Biochemist: The target is a putative beta-lactamase-inhibitor-like PepSY-like domain-containing protein from Alistipes.

Target sequence: MKRFWIALLGAGLFATAAFAGGDEVPVRMHELPDAAKTLVKKYFHDIEVVSATMEKGVAPSYEVKLADGTKIDFDARGEWTDVERPGGVVPDGLIPQPILKFVAANYPGRHVRGVERDGRNHEITLDNGLELKFNRRFRLVETDH

Starting minibinder: SEKEQLIAYLKRIFKALSDLYYYFISQPPNEDEENEEIEEEIEELLKKEIEILKKIIEKLMAQ

Co-folded model of the target and the binder:
Amino acid sequence: MKRFWIALLGAGLFATAAFAGGDEVPVRMHELPDAAKTLVKKYFHDIEVVSATMEKGVAPSYEVKLADGTKIDFDARGEWTDVERPGGVVPDGLIPQPILKFVAANYPGRHVRGVERDGRNHEITLDNGLELKFNRRFRLVETDH
Amino acid sequence: SEKEQLIAYLKRIFKALSDLYYYFISQPPNEDEENEEIEEEIEELLKKEIEILKKIIEKLMAQ
């Protein structure tokens, strides 16, 4: 299995320290992909941006941190992949309607503090730390924590 | 160099696979259950291939 060679690289000298420390660089907001700028402007325009960073690579990724602790990750196309608001609520516009209805019906009084998407799948984190995983048809497939 | 040319070819393949993956995940859900399962399998295979190719390119660039 070729995976065992990857594990050996993880133990190697140059795999750990030399490569991890230099891949993220600060960027200005205007240097983000258009979709990422649009999202921040639409949902978070009234919160100061503390930092924006780019992770270098074949497909760069981006992270925006806001003054209220909000963290937003974007892929190379500027499509969001993770939105976390430790002291707040994720805007409803970022969450598919079936998932919003599910949370309202099954967890009344709770709010969404985090949402992550991977392909067509979503993972929701509620304010009590409960994680809900939904498949591409918006059906609950896993509950954690 | 030959190494630089190999990296360029691999980057073109990486971009093509990434564009194809994005096309699939941007489509509305398929109403046909059998076709949906096939699409999900294709998406998972593409994601794995893209990740492997990314690691290969990054390793070659680090040499």

Structural biologist: All structures and binding effects here are computed predictions rather than measurements.

Biochemist: What does E36R+E43N do to the binder?

Structural biologist: E36 lies against target R136 and R137, forming a salt bridge with R136, while E43 bridges to target R120 and R136. Predicted binding is far weaker, and the mutant has no reliable pose. Removing both acids and adding a positive charge probably suits this arginine patch poorly.

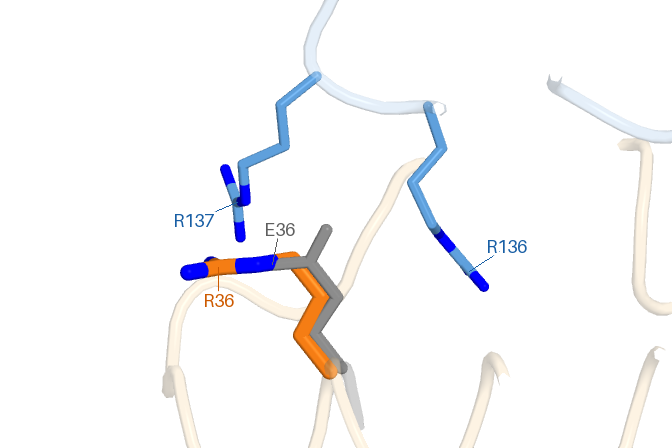
E36R overlaid on the parent pose near target R136 and R137, with the old side chain gray, the new orange and target residues blue. Only one of the repeated predictions is pictured each time, with dashes for its possible hydrogen bonds; only those that persist from model to model count as bonds in the text.

Biochemist: And Y22D+F24D?

Structural biologist: Y22 rests on target R77 and E79, and F24 hydrogen-bonds through its backbone to target R120. The mutant is about level by the score, so the parent sequence stays. The pose shifts, with D22 forming a salt bridge to R77 and D24 keeping the backbone bond.

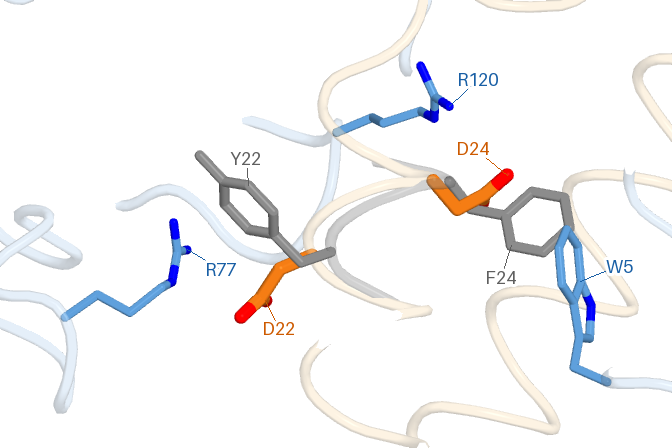
Y22D+F24D near target W5, R77 and R120, with the parent overlaid on the new pose.

Biochemist: What about Y22Q+I25D+Q27D+E40Y?

Structural biologist: Y22 contacts target R77 and E79, I25 meets target G119, Q27's backbone bonds to target R120, and E40 leans on target R136. The calculation strongly disfavors this mutant. No dependable pose emerges, and the mutations' effects cannot be separated.

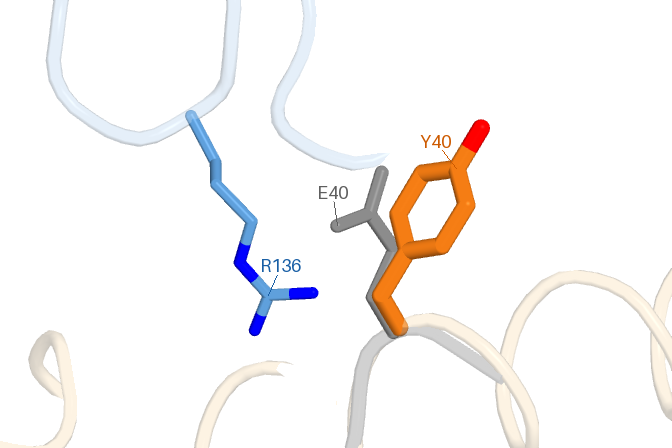
E40Y overlaid on the parent pose beside target R136.

Biochemist: How does F14L+Y21F+E58L+K59N fare?

Structural biologist: F14 covers target V58 and A59, E58 also meets V58, Y21 grazes target D118 and G119, and K59 has no lasting contact. It is inferior by the score, with uncertain placement. Leucine may cover that loop less well than phenylalanine, but nothing isolates this.

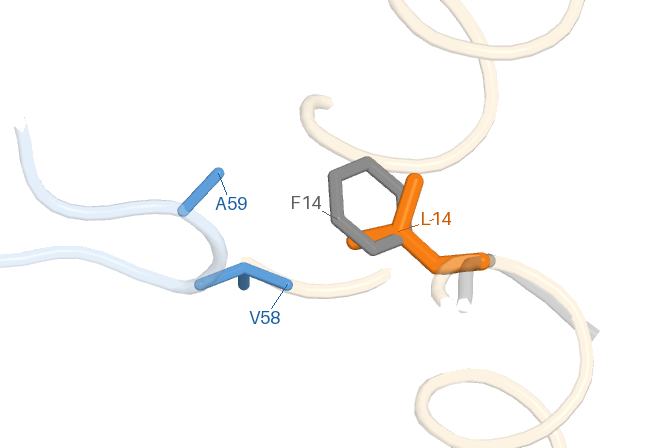
F14L overlaid on the parent pose near target V58 and A59.

Biochemist: And I25M+E39Q+E40R+K59E?

Structural biologist: I25 sits on target G119, E39 pairs with target R120 and R136, E40 touches R136, and K59 lacks a steady partner. Predicted binding is weaker, and the pose is unresolved. Losing negative charge beside the arginines is a plausible cause.

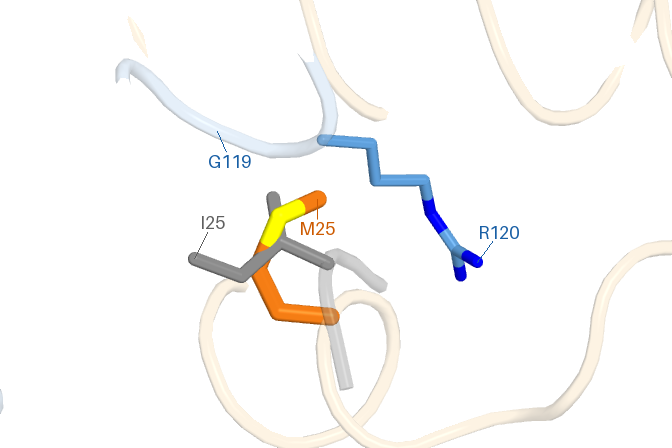
I25M beside target G119 and R120.

Biochemist: What happens with E39D+K47R?

Structural biologist: E39 forms salt bridges with target R120 and R136, and K47 with target D118. The mutant is far inferior by the score and cannot be placed reliably. Both charges are preserved, so side-chain reach or shape probably matters at one position or both.

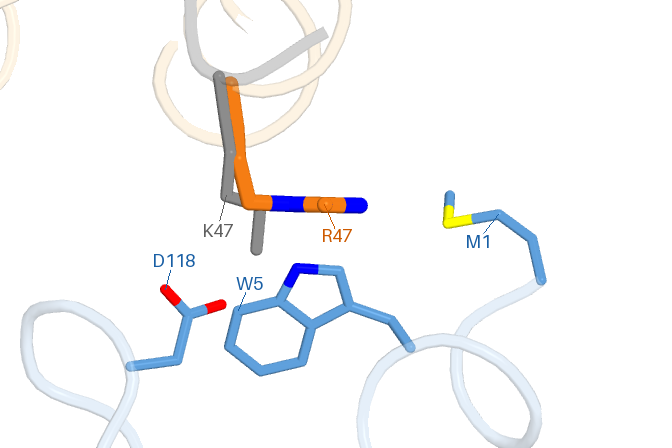
K47R with target M1, W5 and D118.

Biochemist: And with F14H+E43D?

Structural biologist: F14 lies over target V58 and A59, while E43 pairs with target R120 and R136. The calculation disfavors the combination and gives no trustworthy pose. Histidine may be too polar for that loop, or aspartate too short for the arginines.

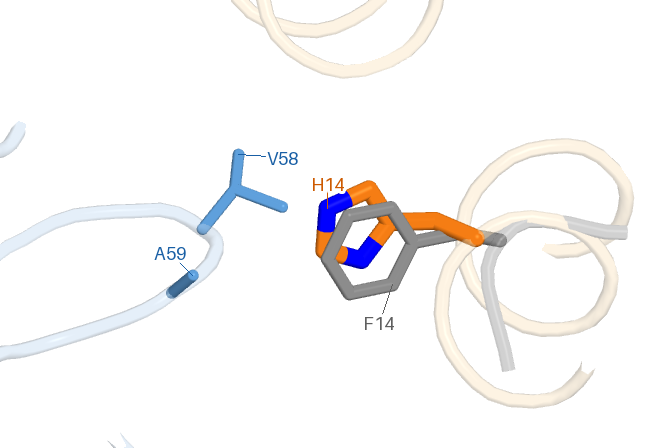
F14H beside target V58 and A59.

Biochemist: What does Y22H do alone?

Structural biologist: Y22 leans on target R77 and E79. Predicted binding is essentially unchanged, so the starting design remains the parent sequence. H22 still rests on R77, suggesting that a smaller ring suffices.

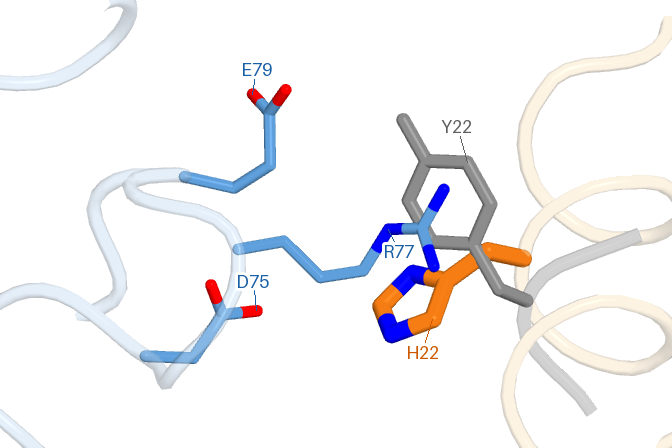
Y22H near target D75, R77 and E79.

Biochemist: How about F24R+N30S?

Structural biologist: Both make backbone hydrogen bonds, F24 to target R120 and N30 to target R137. This mutant is superior by the score and becomes the parent sequence. R24 keeps its bond but brings positive charge near R120, S30 only brushes R137, and binder E39 loses its bridge to R120. These contacts don't explain the gain.

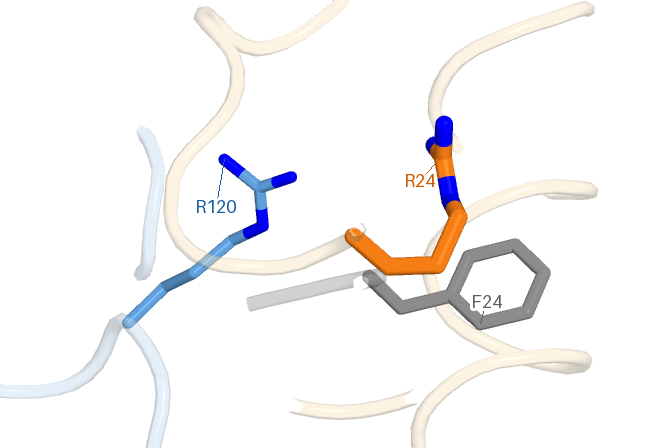
F24R beside target R120.

Biochemist: From there, what does E40R+E43K do?

Structural biologist: E40 touches target R136, and E43 forms salt bridges with target R120 and R136. Predicted binding becomes much weaker, with no credible pose. The new positive charges probably repel those arginines.

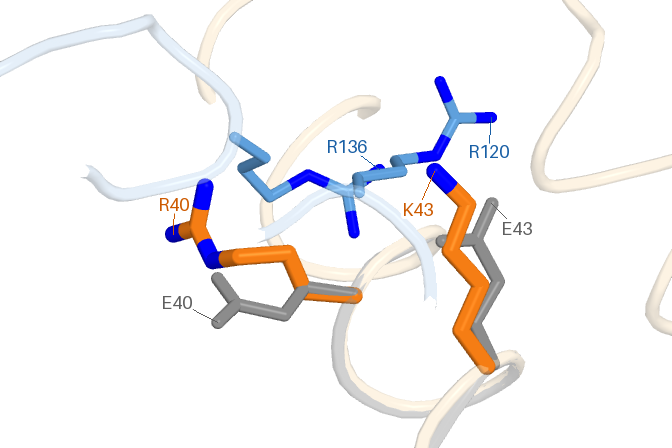
E40R+E43K overlaid on the parent pose near target R120 and R136.

Biochemist: And Y22H+S26H+E36D+E58N?

Structural biologist: Y22 rests on target R77, S26 has no steady partner, E36 bridges to target R136 and R137, and E58 touches target V58. The calculation favors this mutant, so all four mutations enter the parent sequence. H22 adds a hydrogen bond to target E79, which H26 grazes. D36 keeps both bridges and adds a backbone bond to R136. N58 meets target G57 and hydrogen-bonds to the backbone of V58. The added bonds may help, though no single mutation can take the credit.

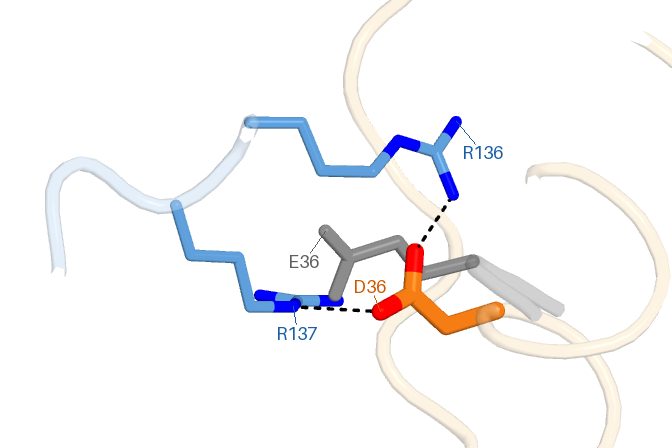
E36D beside target R136 and R137.

Biochemist: What about N58V?

Structural biologist: N58 contacts target G57 and bonds to the backbone of target V58. The mutant is inferior by the score. The new valine hardly reaches target V58, while binder K11 loses contact with that residue and binder P29 with target R137. Valine's side chain cannot hydrogen-bond, which likely contributes.

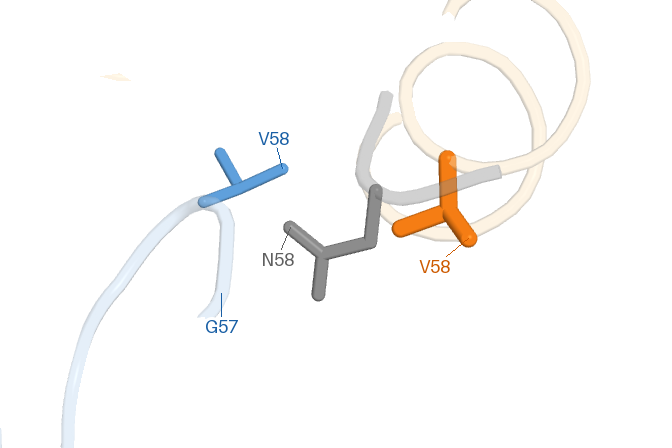
N58V beside target G57 and V58.

Biochemist: How does H22Y+R24L+D36A+N58D compare?

Structural biologist: H22 contacts target R77 and E79, R24's backbone bonds to target R120, D36 bridges to target R136 and R137, and N58 engages target G57 and V58. Predicted binding is weaker. Y22, L24 and D58 retain hydrogen bonds, but A36 only skims the arginines and D58 leaves G57. The lost salt bridges are a likely cause, though not an isolated one.

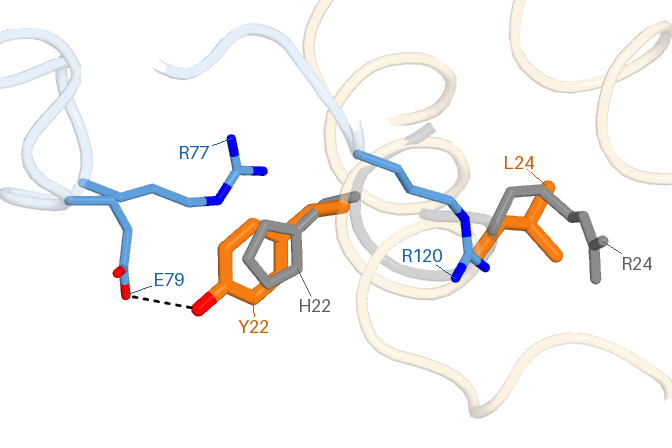
H22Y+R24L near target R77, E79 and R120.

Biochemist: And Q27D+M61W?

Structural biologist: Q27's backbone bonds to target R120, and M61 lightly touches target G57 and V58. By the score it is roughly a tie, and neither mutation is kept. D27 preserves the bond and W61 settles against both loop residues. Elsewhere, gains and losses may cancel: binder E33 gains a bridge to target R139, while binder H22 loses its bond to target E79 and binder D36 its bridge to target R136.

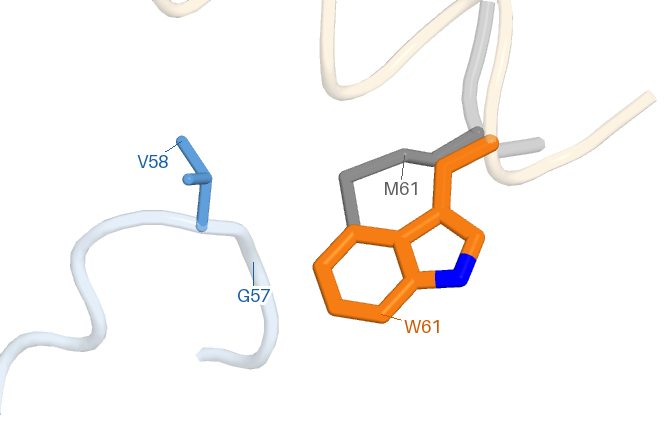
M61W beside target G57 and V58.

Biochemist: What does I25F do?

Structural biologist: I25 nestles against target G119 and R120. This mutation is heavily disfavored by the calculation. F25 touches R120 and makes a backbone bond to it, but leaves G119, and binder H22 and R24 lose their hydrogen bonds. Despite new contacts elsewhere, the ring probably fits this loop poorly.

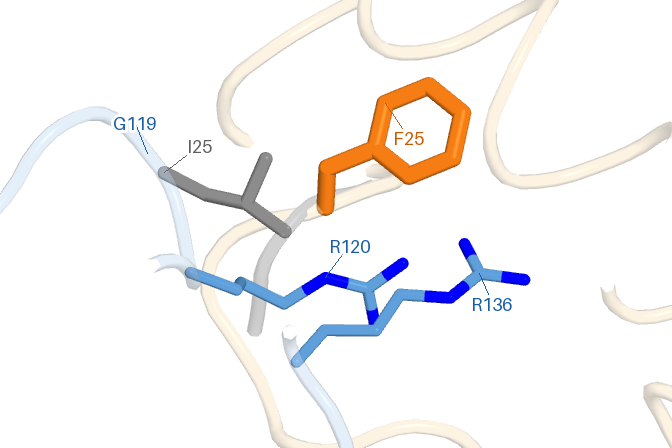
I25F near target G119, R120 and R136.

Biochemist: And A16F?

Structural biologist: A16, in the first helix, makes no consistent target contact. Predicted binding is stronger, and F16 joins the parent sequence. It has no steady contact either, so any effect is presumably indirect. Binder E33 gains contact with target R137 and a bridge to target R139, while binder D36 trades its bridge to target R136 for packing.

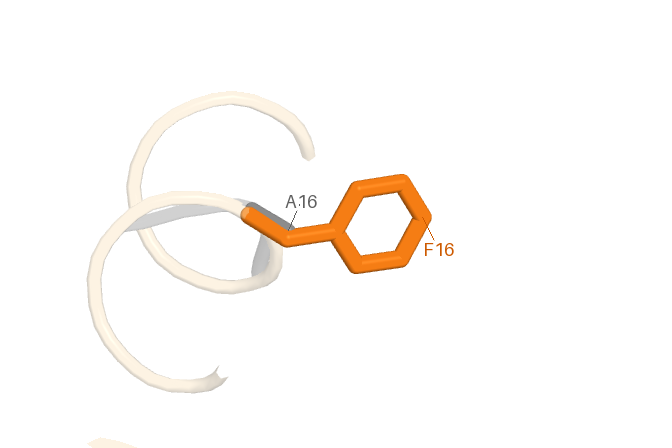
A16F, with no target residue close enough to draw.

Biochemist: How about R24E+E33Q?

Structural biologist: R24 makes a backbone bond to target R120 despite their like charges, and E33 touches target R137 and pairs with target R139. The mutant is far inferior by the score. The pose shifts, E24 keeps the bond and bridges to target R3, and Q33 has no lasting contact. Either the shift or the loss of E33's contacts could be responsible.

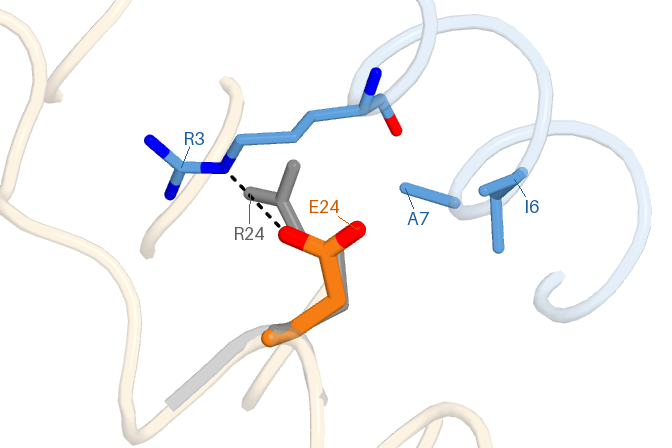
R24E near target R3, I6 and A7, with the parent overlaid on the new pose.

Biochemist: And P29R+E43L?

Structural biologist: P29, in the binder's loop, rests on target R136 and R137, while E43 bridges to target R120 and R136. The calculation disfavors the pair. R29 puts positive charge beside R137, L43 merely touches R120, and binder R24 and Q27 lose their backbone bonds. New bridges from binder D36 and E40 apparently fail to compensate.

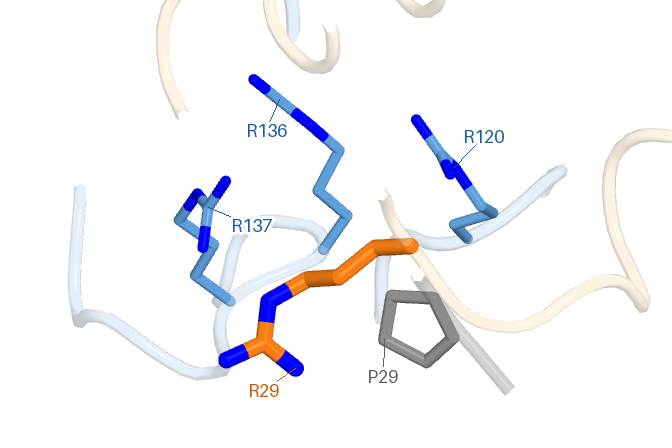
P29R near target R120, R136 and R137.

Biochemist: Which design is best overall?

Structural biologist: The one carrying A16F+Y22H+F24R+S26H+N30S+E36D+E58N. Its predicted binding is far stronger than the starting design's, and its interface is modelled with confidence.

Final sequence: SEKEQLIAYLKRIFKFLSDLYHYRIHQPPSEDEENDEIEEEIEELLKKEIEILKKIINKLMAQ

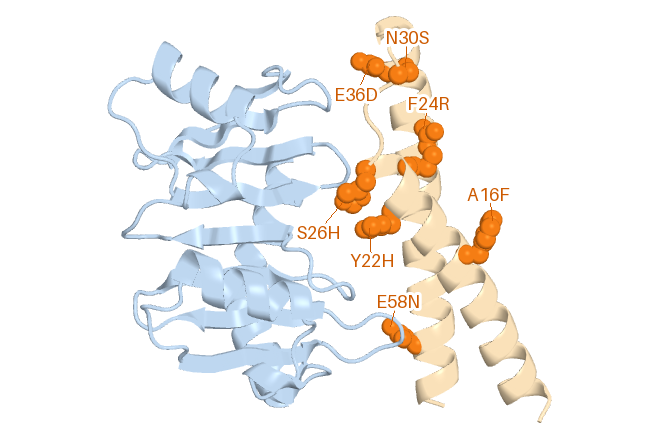
The final complex, with the target pale blue, the binder pale orange and side chains that differ from the start as orange spheres.

Biochemist: So what does this target want from a binder?

Structural biologist: The predictions favor acids at binder positions 33, 36, 39 and 43, facing target R120, R136, R137 and R139, with glutamate at 39 and 43. Binder D19 and K47 add salt bridges to target R77 and D118, respectively. On the target's G57 to A59 loop, they favor hydrophobic cover from binder F14 and I57, plus a hydrogen bond from N58. Binder I25 suits target G119, flanked by backbone bonds from positions 24 and 27, while position 22 tolerates tyrosine or histidine. Phenylalanine at binder position 16 is favored without steady contact.

They disfavor phenylalanine at 25 and valine at 58. Mutants that neutralize or reverse the acids facing the arginine patch are also consistently disfavored, although that evidence comes entirely from combined mutations.